Interviewer: How does a binder cover a site where oily aromatic rings lie beside charged side chains and backbone groups that need polar partners once water is displaced? Our target is a polyhydroxyalkanoic acid system protein from Gammaproteobacteria, and the binder is a nanobody.

Target sequence: MSQISVERSHSLGLETARAKVGALAEKLTRDYGVECRWEGDTLQFSRTGVDGRIEVGEDKVRVDATLGFFFSALSSQIEHEIEKKLDKALQA

Starting nanobody: QVQLVESGGGLVQAGGSLRLSCAASGSIYSDPIMGWYRQAPGKERELVAAITYYGTPFYADSVKGRFTISRDNAKNTVYLQMNSLKPEDTAVYYCNFEELITRGGRRVNVSYWGKGTPVTVSS

Computed backbone of the complex, before any changes:
């Protein structure tokens, strides 16, 4: 099982960053069937093959994910896609 | 329990094509990922391709553009179309099935393997 950790700084503030992460979550649910659930300012997400969370703070967002059997073999590709989606989501 | 039956392997000349199938049966609880690994003699088993329940495919770099994975959810069956085959593609191809289940209040990824189907690509 592979682990992914990605962190990004931002200057959006907590409320805006949380809204942007929420919009990403809605897209992931709609497009890929990812189950998403907020626990405070942490978005929990899961689907077959990936389980993780997005922690939203005032000046940072951190993604931690555990990959299942198939996605562990593709961990570099999955991490790169997470980085891209997070960078896009945090754009003003 | 999930049982996997692969088919479609065989002997083919370089440049040729084969289509592998893998049918899953048994107790299926969630939205499984299905796919293929392969193992050549003396080598470690490596990912070839996987596809999510929702149709999103993933490929190893060595097969991108040549192999296409697809699935039929009504039949719980995954297919691998292998085109432009090379001698380096010679291996036993194993179907894999992975799903997320709830066990004791926790989510656990569980996977199952087929017995494998041999593919030989002659030069």
């Amino acid at each position: 099982m592979s682990q992914i950790s990605v962190e990004r700084s931002h200057s959006l503030g907590l409320e805006t960053a949380r809204a942007k992460v929420g919009a990403l979550a809605e897209k992931l649910t709609r497009d890929y069937g990812v189950e998403c659930r907020w626990e405070g300012d942490t978005l929990q997400f899961s689907r077959t093959g990936v389980d993780g969370r997005i922690e939203v703070g005032e000046d940072k967002v951190r993604v931690d994910a555990t990959l299942g059997f198939f996605f562990s073999a593709l961990s570099s590709q999955i991490e790169h896609e997470i980085e891209k989606k997070l960078d896009k989501a945090l754009q003003a | 329990q999930v049982q996997l039956v692969e088919s479609g392997g065989g002997l083919v000349q370089a440049g040729g094509s084969l289509r592998l199938s893998c049918a899953a049966s048994g107790s299926i609880y969630s939205d499984p990922i299905m796919g293929w690994y392969r193992q050549a003699p003396g080598k470690e088993r490596e990912l070839v391709a996987a596809i999510t329940y929702y149709g999103t495919p993933f490929y190893a770099d060595s097969v991108k553009g040549r192999f296409t994975i697809s699935r039929d959810n009504a039949k719980n069956t995954v297919y691998l179309q292998m085109n432009s085959l090379k001698p380096e593609d010679t291996a036993v191809y194993y179907c894999n099935f992975e799903e997320l289940i709830t066990r004791g209040g926790r989510r656990v990824n569980v996977s199952y393997w087929g017995k494998g189907t041999p593919v030989t690509v002659s030069s």

Designer: The structures and binding effects here are all computed, and would need experiments to confirm them. Numbering is sequential along each chain, with no antibody scheme. Every swap is in the nanobody, whose binding loops are CDR1, CDR2 and CDR3, and each candidate is compared with the working design, the best so far.

Interviewer: What happens with tyrosine in place of Glu98, in CDR3?

Designer: It ranks worse. A carboxylate gives way to an aromatic ring, but neither this candidate nor the starting design has a reliable placement on the target, so contacts cannot explain the result.

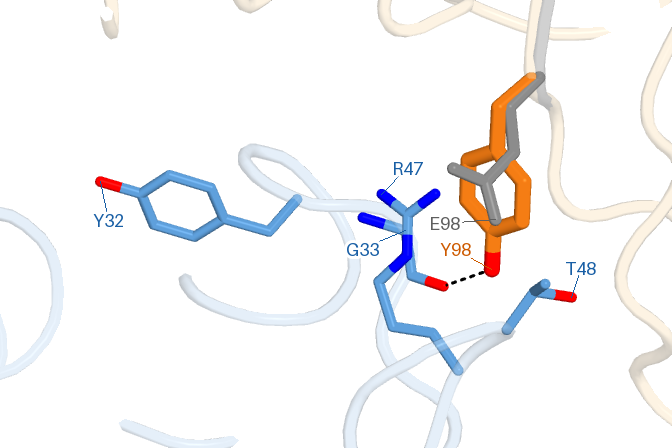
Tyrosine in place of Glu98 near target Tyr32, Arg47 and Thr48, with the old binder overlaid on the new pose, the old side chain gray, the new orange and target residues blue. In every panel, a dashed line is a polar contact in that particular model; the text follows the consensus of the predictions, so the two can differ.

Interviewer: And aspartate in place of Tyr54 in CDR2, with glycine in place of Ser111 in CDR3?

Designer: The prediction is essentially unchanged. The nanobody's placement remains uncertain, and neither swap is kept.

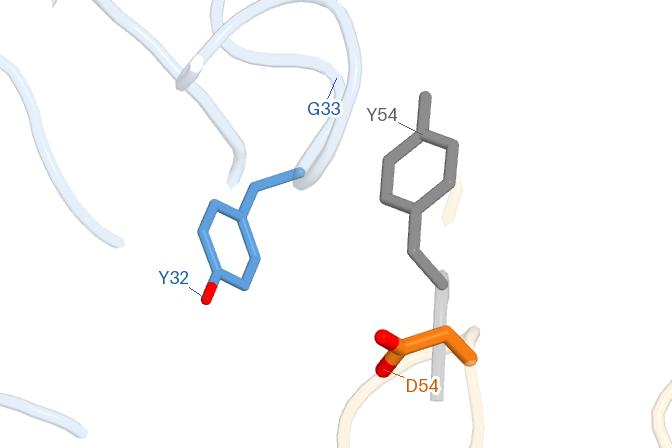
Aspartate in place of Tyr54, with target Tyr32 and Gly33.

Interviewer: What about serine in place of Ile33 in CDR1 and tyrosine in place of Phe58 in CDR2?

Designer: That pair comes out behind in the prediction. Both swaps add polarity, but without a trustworthy model of the complex, the cause is unclear.

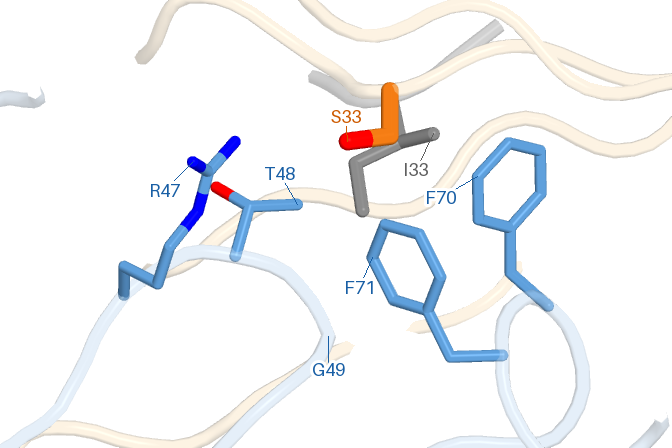
Serine in place of Ile33, with target Thr48, Phe70 and Phe71.

Interviewer: Suppose we have arginine in place of Gly35 in CDR1 and aspartate in place of Phe58?

Designer: That is a predicted loss. Charges replace a tiny residue and an oily one, again with no dependable geometry to interpret. The starting sequence remains the working design.

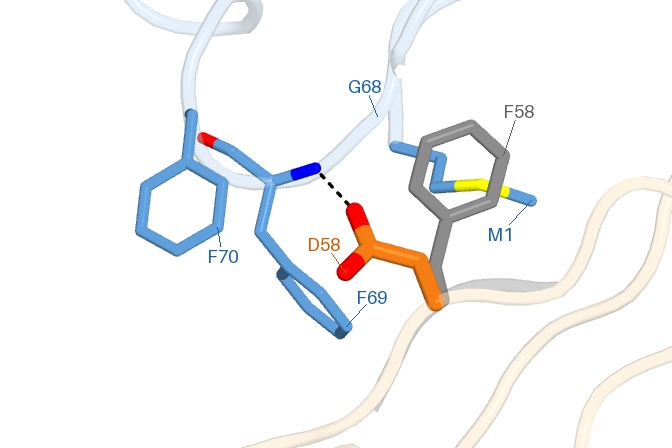
Aspartate in place of Phe58 near target Phe69 and Phe70, with the old binder overlaid on the new pose.

Interviewer: How about proline in place of Ala50 in CDR2, with leucine in place of Ser111?

Designer: This candidate ranks better and becomes the working design. The model now settles on a placement, with Pro50 against the target's Phe70 and Leu74, and Leu111 against its Phe69. Both swaps add nonpolar surface, which plausibly helps shield this oily patch from water. They arrive together, so neither gets sole credit.

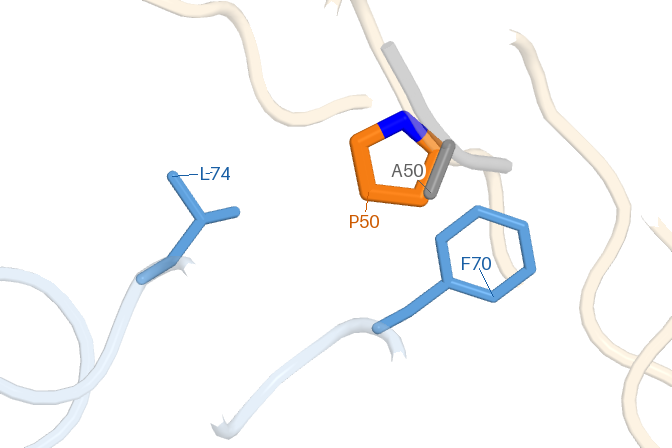
Proline in place of Ala50, with target Phe70 and Leu74.

Interviewer: What comes of histidine in place of Thr56 in CDR2 and arginine in place of Leu100 in CDR3?

Designer: They are predicted to improve binding, and both carry forward. His56 lies against the target's Tyr32, as threonine does. Where leucine simply rests on target Thr48, Arg100 lies along target Arg47, hydrogen bonds to that residue's backbone and to Ser46, and forms a salt bridge with Asp51. A long, positively charged hydrogen-bond donor seems suited to these polar strands, though histidine may contribute too.

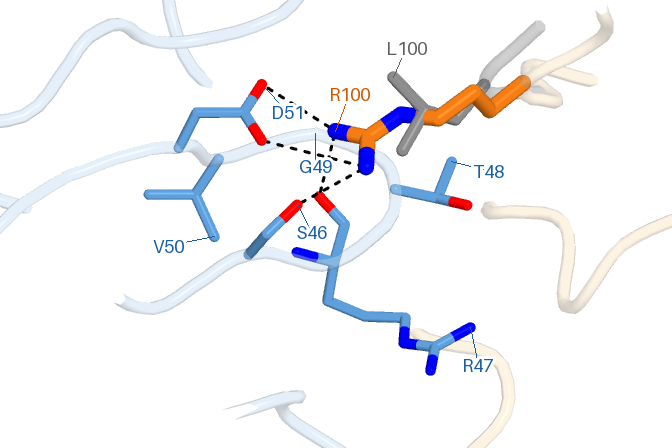
Arginine in place of Leu100, with target Ser46, Arg47, Thr48 and Asp51.

Interviewer: And aspartate in place of Asn96, in CDR3?

Designer: It ranks about level, so asparagine stays. The similarly shaped side chains both meet the target's Phe70. The binder's Asp31 and Arg100 lose their packing against target Arg47, with no evident net cost.

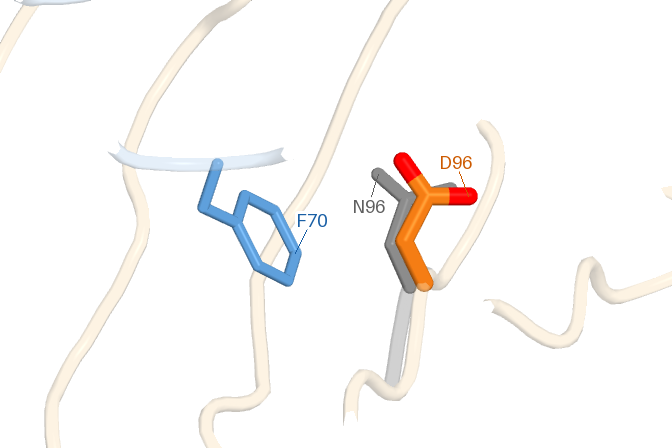
Aspartate in place of Asn96, with target Phe70.

Interviewer: What about tyrosine in place of Asp31 in CDR1, valine in place of Ile33 and tyrosine in place of Glu98?

Designer: The predicted loss is large. The binder's position 31 gives up its salt bridge to target Arg47 and only grazes Thr48. Tyr98 still touches the target's Phe69 and Phe70, but lacks glutamate's hydrogen bonds to their backbone. Valine keeps isoleucine's partners. The missing polar bonds are a likely cause, although no swap is isolated.

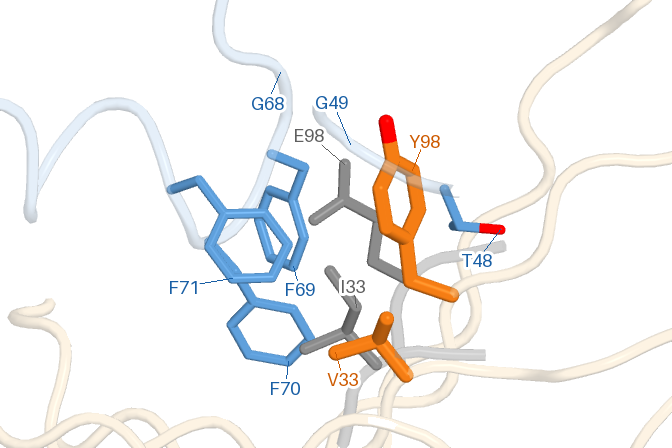
Tyrosine in place of Glu98 and valine in place of Ile33, with target Thr48, Phe69, Phe70 and Phe71.

Interviewer: How does a candidate fare with alanine in place of Pro50, isoleucine in place of Phe58 and leucine in place of Arg100?

Designer: It comes out behind in the prediction. Alanine no longer reaches the target's Leu74, isoleucine misses its Ile78, and leucine cannot supply arginine's hydrogen bonds or salt bridge. The binder's Asp31 also lets go of target Arg47, and the Tyr59 backbone loses its bond to target Gln77. Thinner packing and lost polar pairing may both matter.

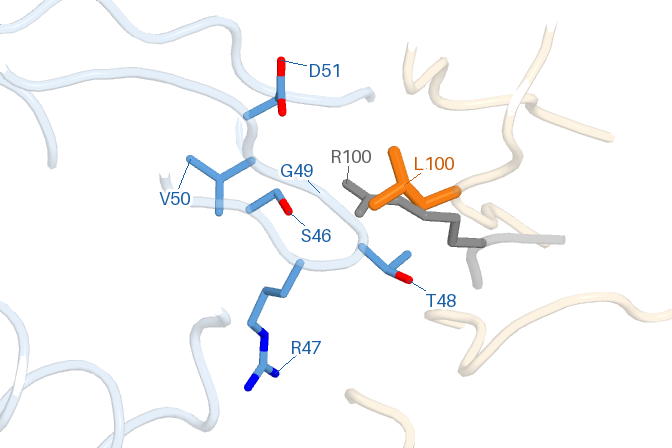
Leucine in place of Arg100, with target Ser46, Arg47, Thr48 and Asp51.

Interviewer: What does glutamine in place of His56 do alone?

Designer: It brings a predicted gain and enters the working design. Either side chain sits against the target's Tyr32, while the binder's Asp31 loses its packing and salt bridge with target Arg47. The contacts do not explain this gain, but they suggest that this salt bridge is dispensable.

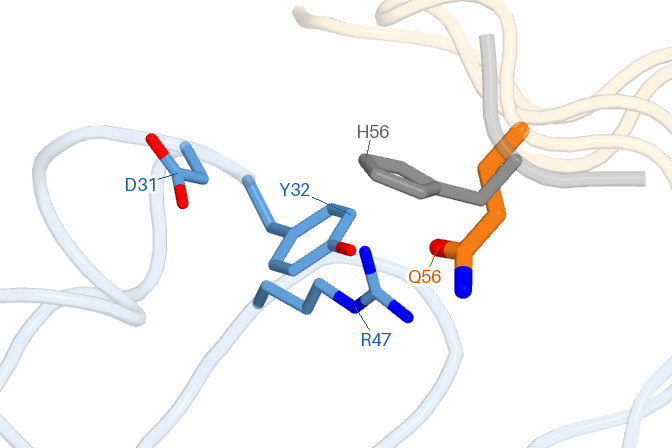
Glutamine in place of His56, with target Asp31, Tyr32 and Arg47.

Interviewer: And tyrosine in place of Gly35, valine in place of Pro50 and, in CDR2, asparagine in place of Tyr59?

Designer: Together they are predicted to destabilize the complex severely. In the working design, Gly35 brushes the target's Phe70, Pro50 covers Phe70 and Leu74, and the Tyr59 backbone bonds to target Gln77. With the swaps, no reliable placement remains. A bulky ring at 35 might crowd Phe70, but that is conjecture.

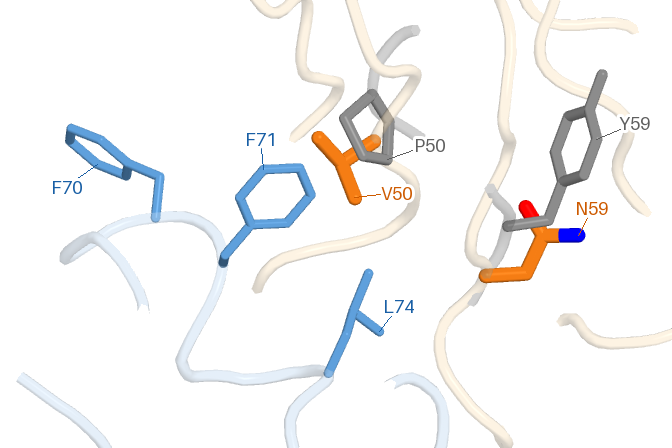
Valine in place of Pro50 and asparagine in place of Tyr59, with target Phe70, Phe71 and Leu74.

Interviewer: What about tryptophan in place of Pro32 in CDR1, histidine in place of Gln56 and aspartate in place of Asn109 in CDR3?

Designer: This comes out ahead in the prediction, and all three are kept. Pro32 has no steady partner, whereas Trp32 hydrogen bonds through its backbone to target Arg47. Asn109 only skims the target, whereas Asp109 nestles against its Thr48 and bonds to the Gly49 backbone. The binder's Asp31 gains hydrogen bonds to target Arg47 and Thr48, although Glu98 loses its bond to the target's Phe70 backbone and Arg100 its bond to Ser46.

Removing proline may let the CDR1 backbone fit this stretch better. No swap can be credited alone, and histidine may just be a passenger, since glutamine ranks better in the direct comparison.

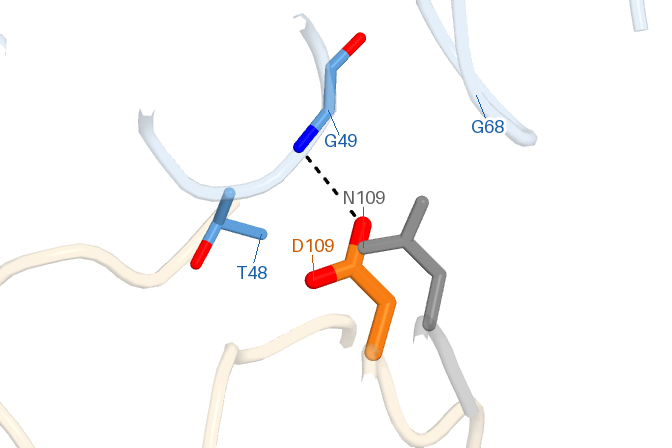
Aspartate in place of Asn109, with target Thr48, Gly49 and Gly68.

Interviewer: What follows from arginine in place of Asp31, leucine in place of Phe58 and phenylalanine in place of Asn96?

Designer: The candidate ranks far worse. Arg31 hardly reaches the target's Thr48, and the hydrogen bonds from binder positions 31 and 32 disappear. Leu58 keeps the same partners, but Phe96 loses target Phe69, and the binder's Leu47 and Pro50 come off Phe70. New packing elsewhere apparently cannot compensate. A long positive side chain near target Arg47 may be part of the trouble.

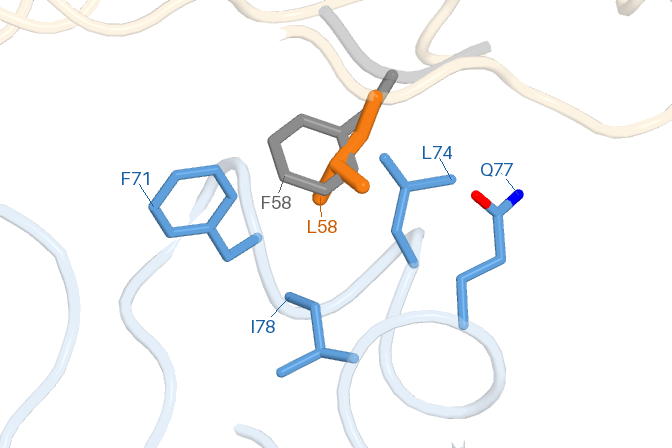
Leucine in place of Phe58, with target Phe71, Leu74 and Ile78.

Interviewer: And asparagine in place of Asp31, with aspartate in place of Asn96?

Designer: The prediction hardly moves, and neither is adopted. Asn31 retains the backbone hydrogen bonds to target Arg47 and Thr48, though not the side-chain bond, and Asp96 still meets target Phe69 and Phe70. The binder's Trp32 loses its bond, while framework Tyr37 replaces Glu98 in bonding to the Phe69 backbone. Negative charge at 31 seems unnecessary in this combination.

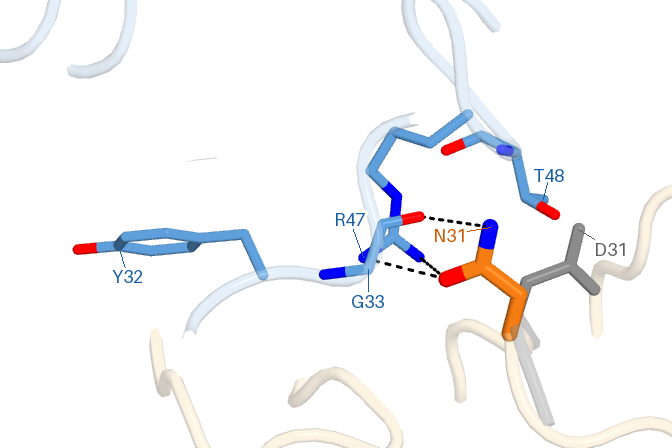
Asparagine in place of the binder's Asp31, with target Tyr32, Arg47 and Thr48.

Interviewer: How about glutamine in place of Glu99, in CDR3?

Designer: It ranks about the same, so glutamate stays. Either residue only grazes the target's Thr48, which may be why the charge matters little.

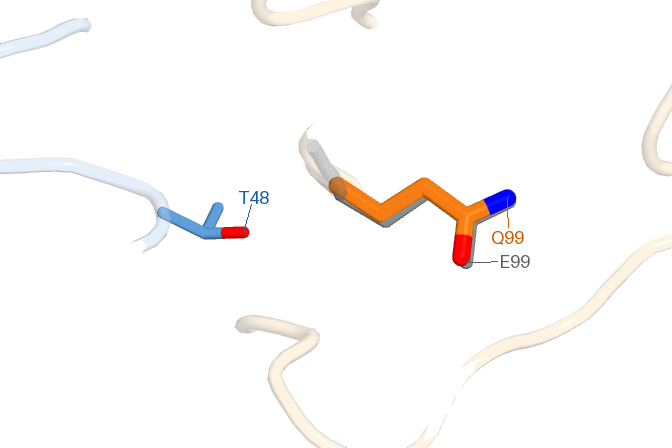
Glutamine in place of Glu99, with target Thr48.

Interviewer: What of leucine in place of Phe58, with lysine in place of Arg107 in CDR3?

Designer: Predicted binding holds steady, and the working design stands. Lysine preserves the salt bridge to the target's Glu35. Leucine still covers target Phe71 and Leu74 but misses Ile78, and Glu98 loses its bond to the Phe69 backbone. Keeping one position oily and the other positive appears sufficient here.

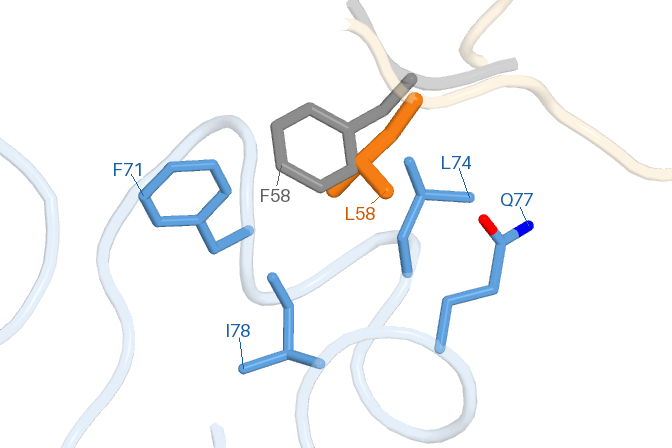
Leucine in place of Phe58, with target Phe71, Leu74, Gln77 and Ile78.

Interviewer: And valine in place of Ile33, arginine in place of Tyr54 and glycine in place of Tyr59?

Designer: They are predicted to impair binding greatly. Valine loses the target's Thr48. Tyr54 lies across target Asp31, Tyr32 and Gly33, while arginine gives up Asp31 and bonds to the target's Arg30 backbone. Gly59 loses the backbone bond to target Gln77, and neighbouring Phe58 slips off Ile78. Glycine's flexibility may loosen this segment, but the other swaps could share the blame.

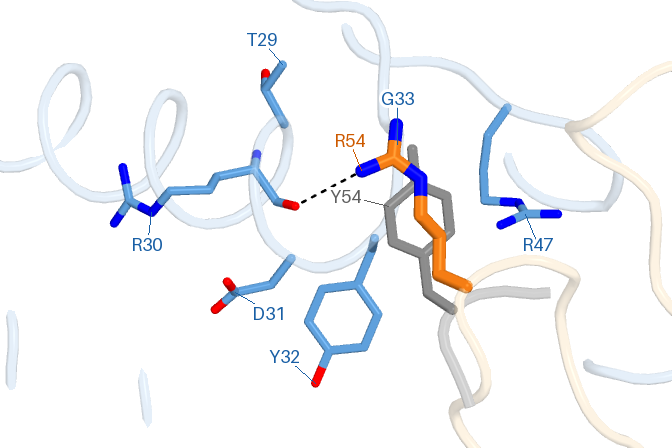
Arginine in place of Tyr54, with target Arg30, Asp31, Tyr32 and Gly33.

Interviewer: Which design is best overall?

Designer: The one carrying Trp32, Pro50, His56, Arg100, Asp109 and Leu111. It ranks far better than the start, and its interface is predicted with confidence.

Its sequence: QVQLVESGGGLVQAGGSLRLSCAASGSIYSDWIMGWYRQAPGKERELVAPITYYGHPFYADSVKGRFTISRDNAKNTVYLQMNSLKPEDTAVYYCNFEERITRGGRRVDVLYWGKGTPVTVSS

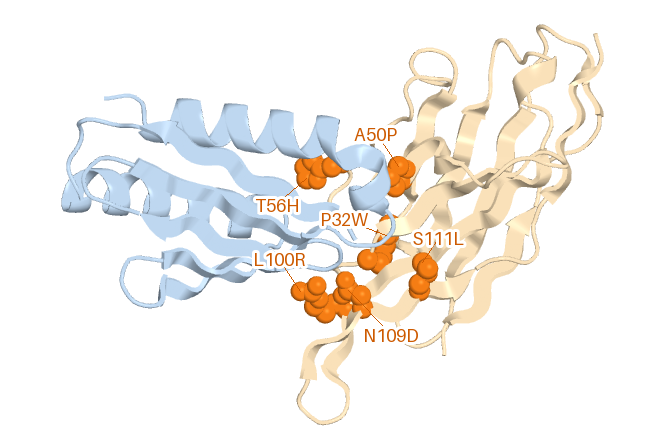
The whole final complex, with the target pale blue, the binder pale orange and side chains that differ from the start as orange spheres.

Interviewer: So what does this target want from a binder?

Designer: The predictions favor a nonpolar cover for the target's Phe69, Phe70, Phe71, Leu74 and Ile78. The binder supplies it through Ile33, Pro50, Phe58 and Leu111, with framework Tyr37, Leu47 and Trp113. Leucine can apparently serve at 58 as well. Tyr54 and His56 rest against the target's Tyr32, and glutamine deserves consideration at 56.

Beside that patch, they favor polar partners. The binder's Asp31, the Trp32 backbone and Asp109 hydrogen bond along the target's Arg47 to Gly49, while Glu98 reaches the Phe69 backbone. Arginine at 100 pairs with target Asp51, and arginine or lysine at 107 with target Glu35.

They disfavor combinations that put bulky residues at binder positions 31 or 35, tyrosine at 98 or glycine at 59, or that thin the oily cover while removing Arg100. Most of that evidence comes from grouped swaps, so it supports the overall pattern more firmly than any single residue.